# Binder design against dTTP/UTP pyrophosphatase from Candidatus Desantisbacteria

Target sequence: MIKTNMKKIILASASPRRKQILRKLGLKFRVMPSRIKENIGHRFSLIKLKRLALEKALSAAKKFKSGIVIGADTVVVLKGKVYGKPKDLNGAKKMLGILSGTAQYVWTAVSVVDAANRRSVVKAVRSKVVIKKLKPGEIGVLAAKNLDKAGAYAAQDDDRYIERIEGSFTNVVGFPVEALKQLLKKFGISTKARKCHEITK

Starting minibinder sequence: MTAAEEFEEIIRGIIREVRETGNTEGVRAIAEALIRKYKPEDKEALIEVLDDLLQELEDEPNVDEKLLYILELFYEALEKQ

This is the structural model for those sequences.
Amino acid sequence: MIKTNMKKIILASASPRRKQILRKLGLKFRVMPSRIKENIGHRFSLIKLKRLALEKALSAAKKFKSGIVIGADTVVVLKGKVYGKPKDLNGAKKMLGILSGTAQYVWTAVSVVDAANRRSVVKAVRSKVVIKKLKPGEIGVLAAKNLDKAGAYAAQDDDRYIERIEGSFTNVVGFPVEALKQLLKKFGISTKARKCHEITK
Amino acid sequence: MTAAEEFEEIIRGIIREVRETGNTEGVRAIAEALIRKYKPEDKEALIEVLDDLLQELEDEPNVDEKLLYILELFYEALEKQ
Repeated sequence: MIKTNMKKIILASASPRRKQILRKLGLKFRVMPSRIKENIGHRFSLIKLKRLALEKALSAAKKFKSGIVIGADTVVVLKGKVYGKPKDLNGAKKMLGILSGTAQYVWTAVSVVDAANRRSVVKAVRSKVVIKKLKPGEIGVLAAKNLDKAGAYAAQDDDRYIERIEGSFTNVVGFPVEALKQLLKKFGISTKARKCHEITK
Repeated sequence: MTAAEEFEEIIRGIIREVRETGNTEGVRAIAEALIRKYKPEDKEALIEVLDDLLQELEDEPNVDEKLLYILELFYEALEKQ
């Protein structure tokens, strides 16, 4: 029998999508958003992405004597260039204009840290997203509602603007469920078995 | 053999050598020299080779950051081109 969650879980993220995913995995958790400034730069570096995800979890872990801390960071990558969360509406419109009609990658790094002894693991997951060509009106609508998302789009809510996704869908939403389950298992945390589409609805 | 296929074979050889020796010295110079032999129109295909290799290395049970690092040197060299 796999034990249910006996350890306190802390999510080092304010993302509503990541909170929703953890709830649907059957986990009880506390939110402790990271204060780490995201400085991933213009050029994609998987090492930096993984390091940032780990730093977010470690920063939150310092506030607890015990518990399992989950950190994450997501970027959209087109031709080696990073597209993170837009700063404002104009930034979001600009990003969508660039990403419109392209095939791009979504990378998410997920970290898990034991606050008591700082044992940690990090894993990154890639998905490919092909976005339909967007009209200016569509860019305006998407930008206005997706300021909190890398690349300023949401695969979960805006599937009519996405031609296809190759790889993990939940990774594109912002939290690769399969990788997250594997990492949590290393820390003795079992999760409910749920299908990908049930988690994202 | 296409440019992308040749490029992939060369990088896999470098990966193999780094796995065996643990030594990344000189790989930056090799990456810069190798990239100069390819045409600008090959750049997207070479990036795709690097992207797929990066995914492959990250999917390994025990990820070796030295190998991730040598791929970054090739990305840097391509950006300068």

All structures and binding effects described here were predicted computationally, and none was measured.

## Trial 1: Position 51

Glutamine in place of Asp51, on the starting binder's third helix, greatly reduced predicted binding. The aspartate had rested against the target's Tyr105 and shared a backbone hydrogen bond with its Arg126. Glutamine is longer and uncharged, but the variant could not be placed reliably on the target, so it was unclear which difference mattered. The starting design remained the current lead.

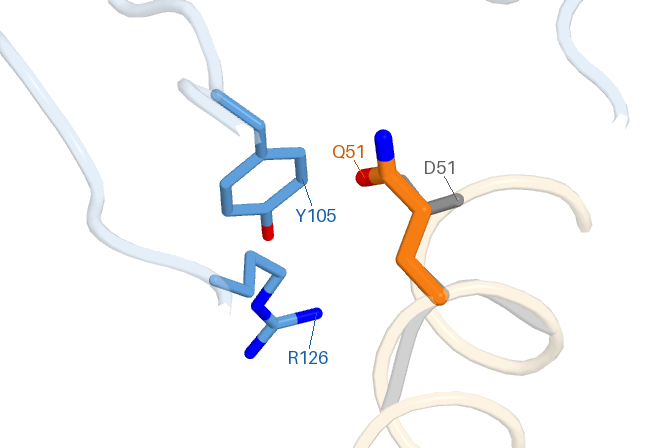
Glutamine in place of Asp51, overlaid on the earlier pose near target Tyr105 and Arg126, with the old side chain gray, the new one orange and target residues blue. Each close-up shows one of several predicted models, with close polar atoms joined by dashes; some don't hold up in repeat predictions, and the text doesn't count them.

## Trial 2: Positions 51, 54 and 58

Glutamate in place of Asp51, tryptophan in place of Leu54 and glutamine in place of Glu58 together brought a large predicted loss and an uncertain pose. On the binder's third helix, Leu54 had nestled among target Phe44, Leu46 and Trp107, while Glu58 had formed a salt bridge with target Lys50 and backbone hydrogen bonds with Lys123 and Ala124. Tryptophan may have crowded the hydrophobic patch, and glutamine cannot form a salt bridge, but no change was isolated.

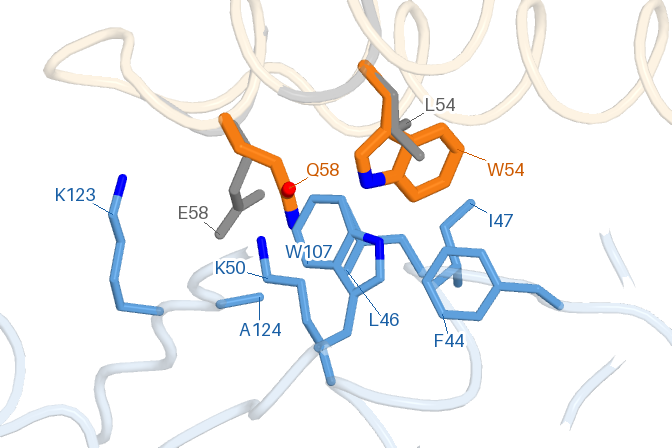
Glutamine in place of Glu58 and tryptophan in place of Leu54, overlaid on the earlier pose near target Phe44, Leu46, Lys50 and Trp107.

## Trial 3: Positions 55, 72 and 76

Asparagine in place of Gln55, leucine in place of Glu72 and tyrosine in place of Glu76 were predicted to be very harmful. Gln55 had hydrogen-bonded to target Arg126. On the binder's fourth helix, Glu72 had hydrogen-bonded to target Ser45 and the Ile47 backbone, and Glu76 had lain against target Arg43. No dependable pose emerged, perhaps because the set shortened one hydrogen-bonding side chain and removed two acids.

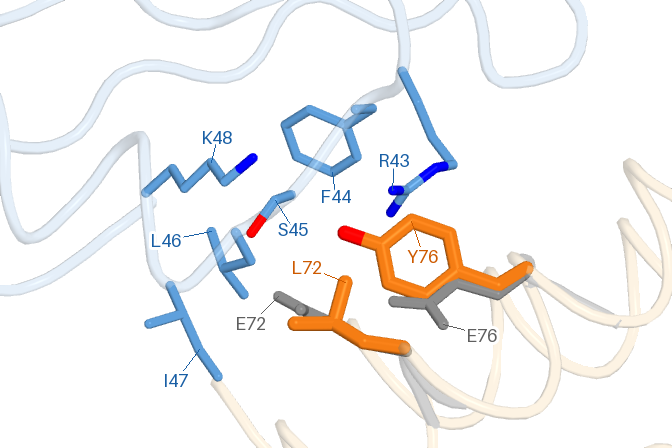
Leucine in place of Glu72 and tyrosine in place of Glu76, overlaid on the earlier pose near target Arg43, Ser45 and Ile47.

## Trial 4: Positions 20 and 75

With arginine in place of Glu20 and methionine in place of Tyr75, predicted binding fell sharply. Neither binder residue, on the first and fourth helices respectively, had made a consistent contact with the target. The variant's placement was unresolved, and the contacts did not explain the loss.

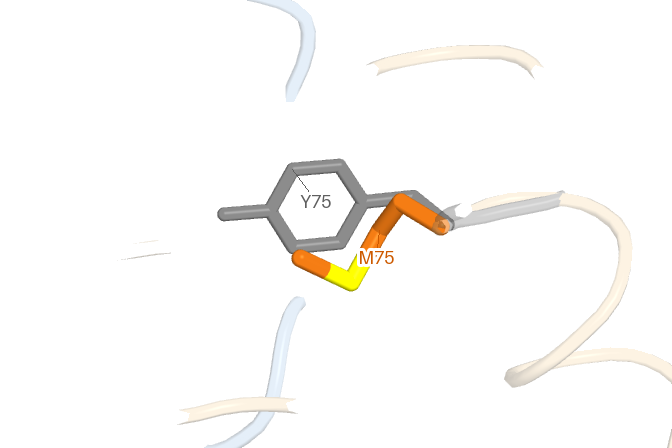
Methionine in place of Tyr75, overlaid on the earlier pose, with no target residue near enough to draw.

## Trial 5: Positions 55, 72 and 76

Leucine in place of Gln55, serine in place of Glu72 and glutamine in place of Glu76 were predicted to diminish binding severely. Leucine could not reproduce Gln55's side-chain hydrogen bond to target Arg126, serine had less reach toward target Ser45, and glutamine offered target Arg43 no negative charge. Any of these might have contributed, and no trustworthy pose was available to distinguish them.

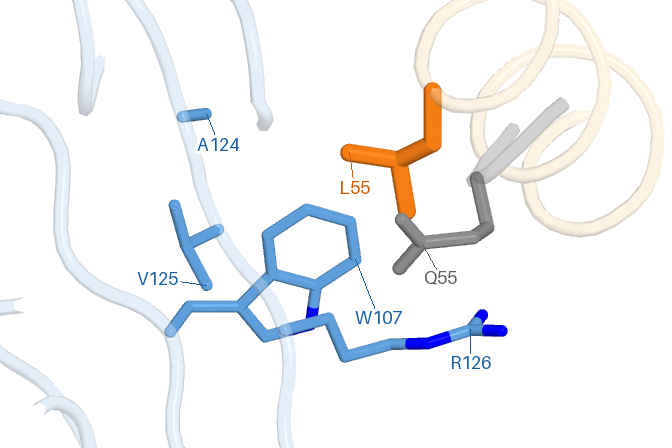
Leucine in place of Gln55, with target Trp107, Ala124, Val125 and Arg126.

## Trial 6: Position 79

Aspartate in place of Glu79, on the binder's fourth helix, improved predicted binding. The shorter acid still touched target Arg43 but no longer formed a salt bridge with it, and binder Glu72 lost some contact with target Ser45 and Ile47. These losses did not account for the gain. The variant became the current lead, carrying Asp79 forward.

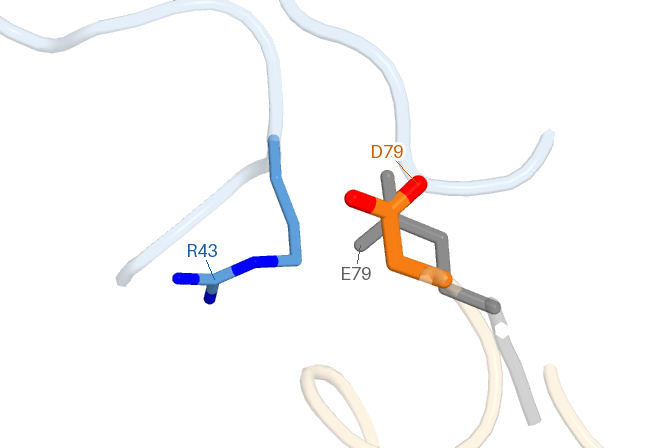
Aspartate in place of Glu79, beside target Arg43.

## Trial 7: Positions 65 and 69

Arginine in place of Glu65 and tryptophan in place of Tyr69 produced a large predicted loss. Both binder residues, on the fourth helix, had only grazed target Ile47. Reversed charge near the target's Lys50 or added bulk could have interfered, although the variant's pose was too uncertain to confirm either idea.

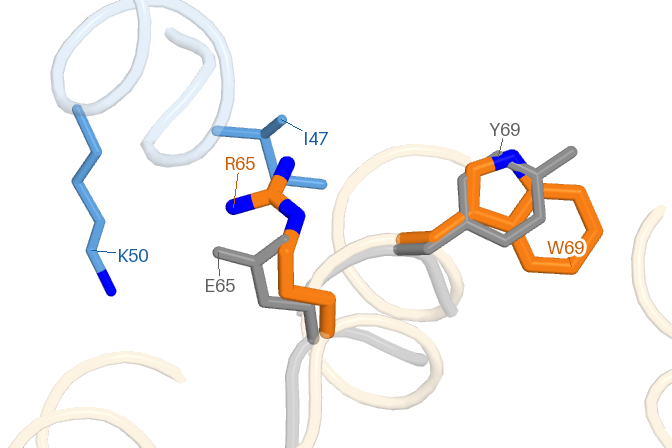
Arginine in place of Glu65 and tryptophan in place of Tyr69, overlaid on the earlier pose near target Ile47 and Lys50.

## Trial 8: Position 51

Glutamine in place of Asp51, now in a binder carrying Asp79, greatly reduced predicted binding. As in trial 1, the aspartate had contacted target Tyr105 and Arg126, and the glutamine variant had no well-defined position on the target. Asp79 was not enough to accommodate this change.

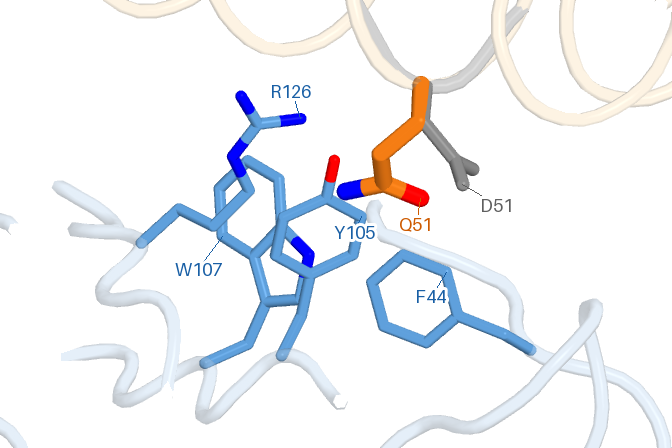
Glutamine in place of Asp51, overlaid on the earlier pose near target Phe44, Tyr105, Trp107 and Arg126.

## Trial 9: Position 76

Phenylalanine in place of Glu76 was predicted to be very harmful. In the current lead, this binder glutamate had lain against target Arg43 and formed a salt bridge with it. Phenylalanine made no lasting target contact, and binder Leu54 also lost touch with target Phe44. Although aromatic rings can stack against arginine, this single change suggested that an acid suited the site better.

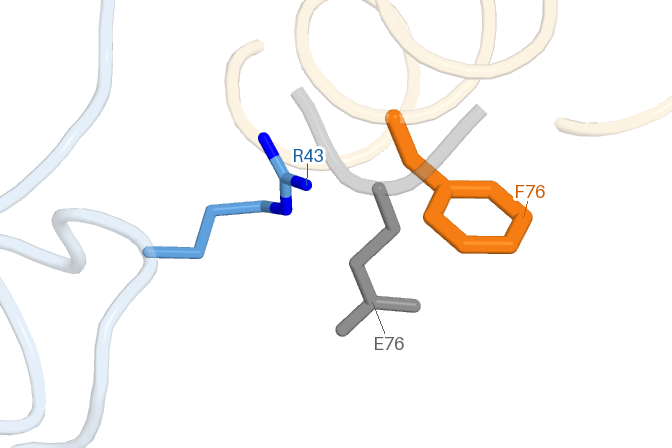
Phenylalanine in place of Glu76, with target Arg43.

## Trial 10: Positions 44, 51 and 65

Aspartate in place of Glu44, glutamine in place of Asp51 and leucine in place of Glu65 produced a large predicted gain. On the binder's third helix, Asp44 formed a salt bridge with target Lys79, which Glu44 had merely touched in the current lead. Gln51 kept the contacts with target Tyr105 and Arg126 and added a hydrogen bond to Trp107, plausibly through its longer reach. Leu65, like the glutamate before it, only skimmed target Ile47.

Elsewhere, binder Glu48 came against target Tyr105, and Glu72 gained contact with target Ser45 and a hydrogen bond to the Leu46 backbone. Because Gln51 alone had twice been predicted to be harmful, its effect appeared to depend on the accompanying changes. All three were carried forward in the new current lead.

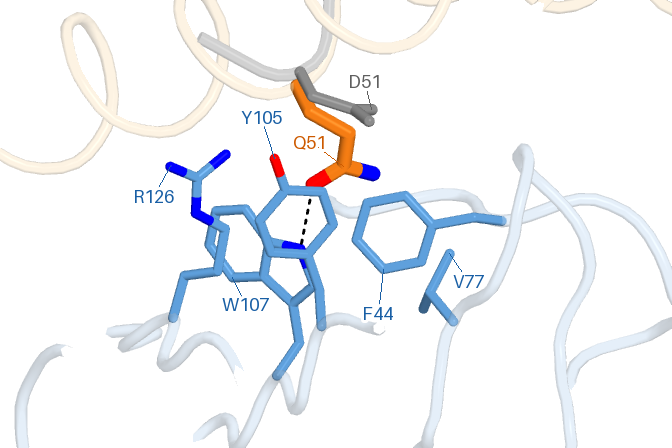
Glutamine in place of Asp51, among target Phe44, Val77, Tyr105, Trp107 and Arg126.

## Trial 11: Positions 24, 69 and 72

Predicted binding dropped steeply with valine in place of Thr24, leucine in place of Tyr69 and aspartate in place of Glu72. In the binder, loop residue Thr24 had made no regular target contact, and Tyr69 had just brushed target Ile47. Glu72 had hydrogen-bonded to target Ser45 and the backbones of Leu46 and Ile47. A shorter acid might not reach all those partners, but without a reliable pose or separate variants the cause remained open.

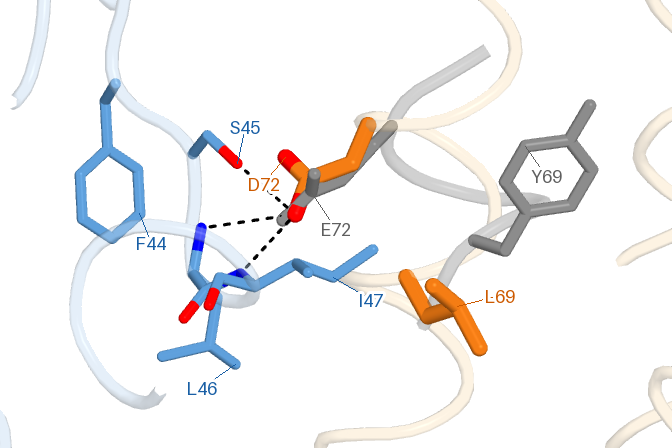
Aspartate in place of Glu72 and leucine in place of Tyr69, with target Phe44, Ser45, Leu46 and Ile47.

## Trial 12: Position 75

Methionine in place of Tyr75 left predicted binding essentially unchanged. The binder's tyrosine had made only glancing contact with target Arg43, Phe44 and Gly80, and methionine stayed similarly loose against Arg43 and Gly80. The aromatic ring apparently contributed little here. The current lead retained Tyr75.

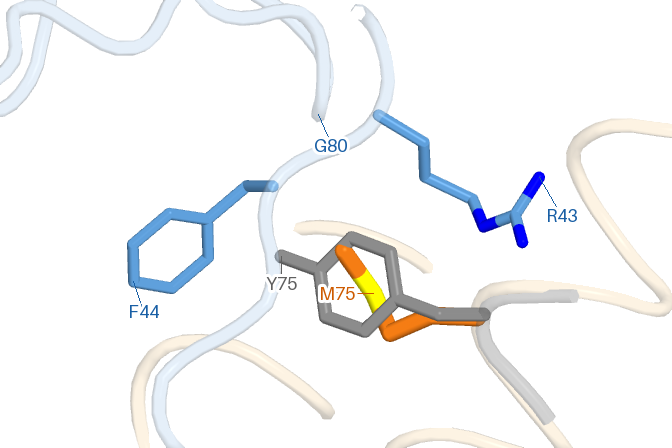
Methionine in place of Tyr75, near target Arg43, Phe44 and Gly80.

## Trial 13: Positions 54 and 75

Methionine in place of both Leu54 and Tyr75 was predicted to diminish binding greatly. Leu54 had sat against target Phe44 and Leu46, whereas Met54 touched Leu46 and Trp107. Binder Gln51 lost contact with target Tyr105, and Gln55 traded its side-chain contacts with target Arg126 for a backbone hydrogen bond. Met75 remained peripheral.

Since Met75 alone had been predicted to be harmless, the comparison pointed to Met54. Branched leucine probably seated the third helix better than the longer, more flexible methionine.

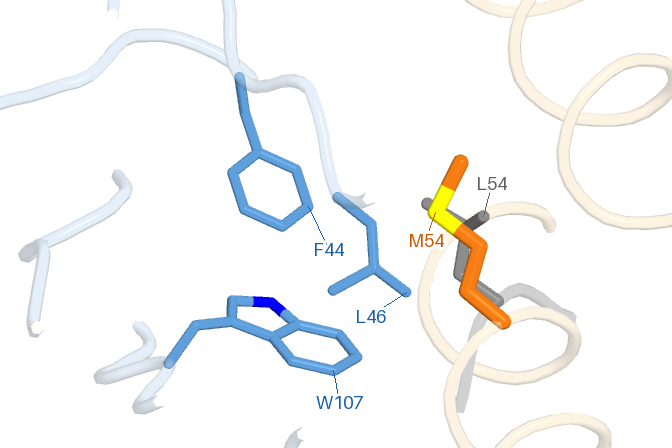
Methionine in place of Leu54, with target Phe44, Leu46 and Trp107.

## Trial 14: Positions 54, 57 and 64

A large predicted loss followed methionine in place of Leu54, tyrosine in place of Leu57 and serine in place of Asp64. Of these binder residues, only Leu54 had consistently touched the target, at Phe44 and Leu46. The variant could not be positioned with confidence. This fit a preference for leucine at 54, though the changes at 57 in the third helix and 64 in a loop could also have mattered.

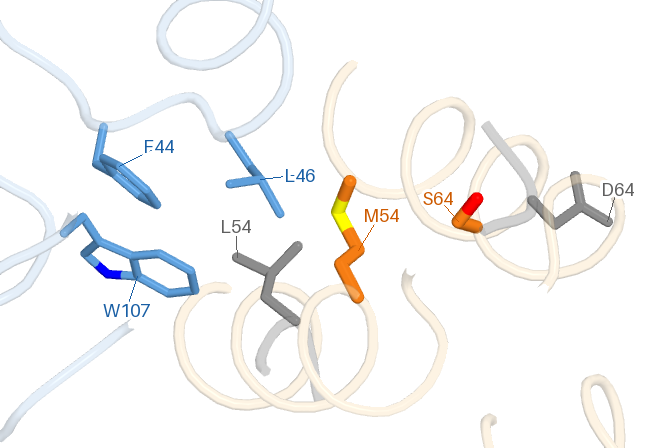
Methionine in place of Leu54 and serine in place of Asp64, with target Phe44, Leu46 and Trp107.

## Trial 15: Positions 44, 51 and 69

Glutamate in place of Asp44, aspartate in place of Gln51 and isoleucine in place of Tyr69 strongly reduced predicted binding. Glu44 preserved the salt bridge to target Lys79, and Ile69 stayed marginal at target Ile47. Asp51 still contacted target Tyr105 and Arg126 but lacked the hydrogen bond to Trp107.

Binder Glu48 also lost its hold on target Tyr105, as did Glu76 on target Arg43, while Leu65 gained contact with target Ile47. A weaker network around Tyr105 and Trp107 was a plausible cause, but no single change could be blamed.

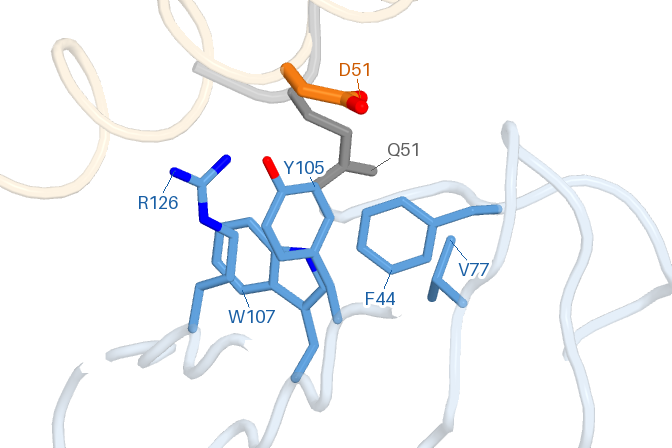
Aspartate in place of Gln51, among target Phe44, Val77, Tyr105, Trp107 and Arg126.

## Trial 16: Positions 72 and 76

Glutamine in place of Glu72 and asparagine in place of Glu76 were predicted to be very harmful, and the pose became uncertain. The binder's glutamates had engaged the target stretch from Arg43 to Ile47. Amides can still hydrogen-bond, so the result suggested that negative charge mattered here, although position 76 had also been shortened.

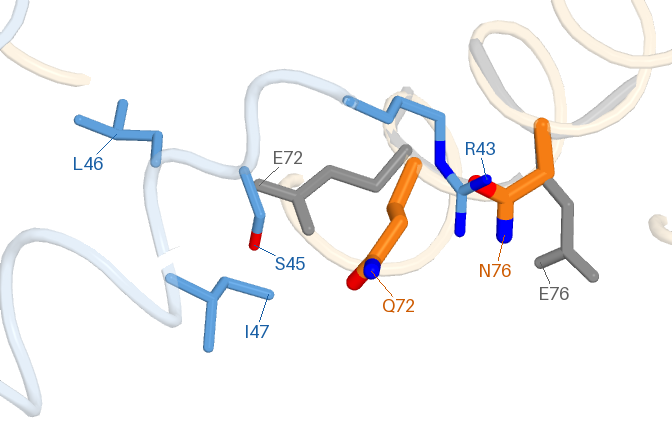
Glutamine in place of Glu72 and asparagine in place of Glu76, overlaid on the earlier pose near target Arg43, Ser45, Leu46 and Ile47.

## Trial 17: Positions 72 and 75

Aspartate in place of Glu72 and methionine in place of Tyr75 were predicted to boost binding. Asp72 gave up the hydrogen bonds to the target's Leu46 and Ile47 backbones, kept one to Ser45 and gained a salt bridge with Arg43. Met75 settled against target Phe44, which tyrosine had only brushed. Meanwhile, binder Leu54 lost contact with target Phe44, Glu58 drew away from target Leu46, and Asp79 lost a salt bridge to Arg43 that it had made in the current lead.

Met75 alone had been neutral, so Asp72 appeared helpful in its company. The loss in trial 11, where Asp72 had different partners, cautioned against generalizing. Both changes were kept.

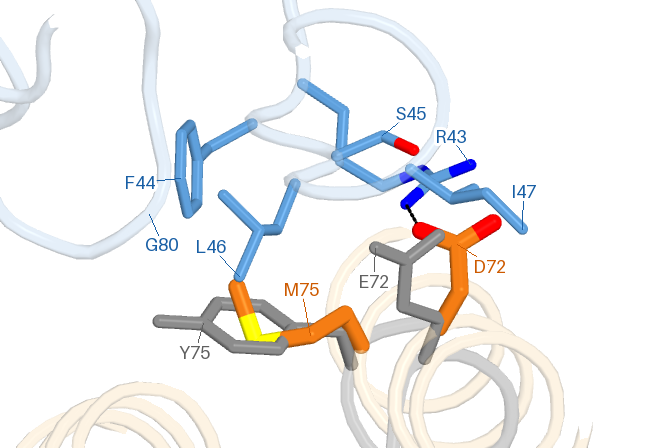
Aspartate in place of Glu72 and methionine in place of Tyr75, with target Arg43, Phe44, Ser45, Leu46, Ile47 and Gly80.

## The final design

The best design came from trial 17 and differed from the start at Asp44, Gln51, Leu65, Asp72, Met75 and Asp79. Its predicted binding was greatly improved over the starting design, and its interface was modelled with confidence.

Final sequence: MTAAEEFEEIIRGIIREVRETGNTEGVRAIAEALIRKYKPEDKDALIEVLQDLLQELEDEPNVDLKLLYILDLFMEALDKQ

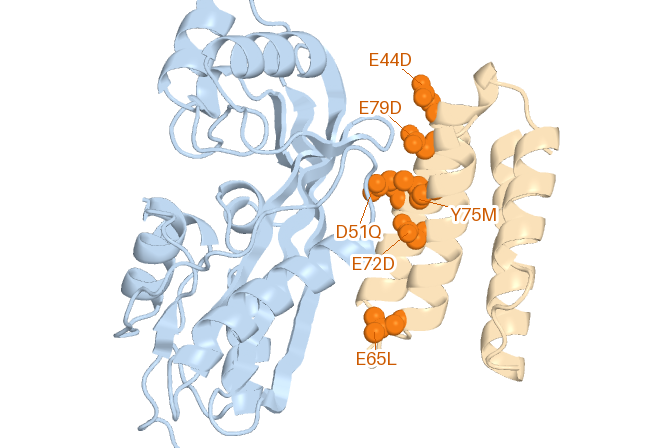
The whole final complex, with the target pale blue, the binder pale orange and side chains that differ from the start as orange spheres.

## What the target wants from a binder

The predictions favored a compact hydrophobic center bordered by acids. Binder Leu54 met target Leu46 and Trp107, Leu68 met Leu46, and Met75 met Phe44.

Along the binder's third helix, Asp44, Asp52 and Glu58 paired with target Lys79, Arg126 and Lys50, respectively. Binder Glu48, Gln51 and Gln55 supplied hydrogen bonds to target Tyr105, Trp107 and Arg126. Along the fourth helix, short acids were favored at 72, facing target Arg43 and Ser45, and at 79, facing Arg43 and Lys81, with Glu76 also against Arg43.

The clearest changes to avoid were methionine at 54 and phenylalanine at 76. Removing the acid at 58 or 72, or replacing Gln55 or Tyr69, also accompanied predicted losses, but only in combinations. Finally, the predictions favored keeping changes with their partners: Gln51 with Asp44 and Leu65, and Asp72 with Met75.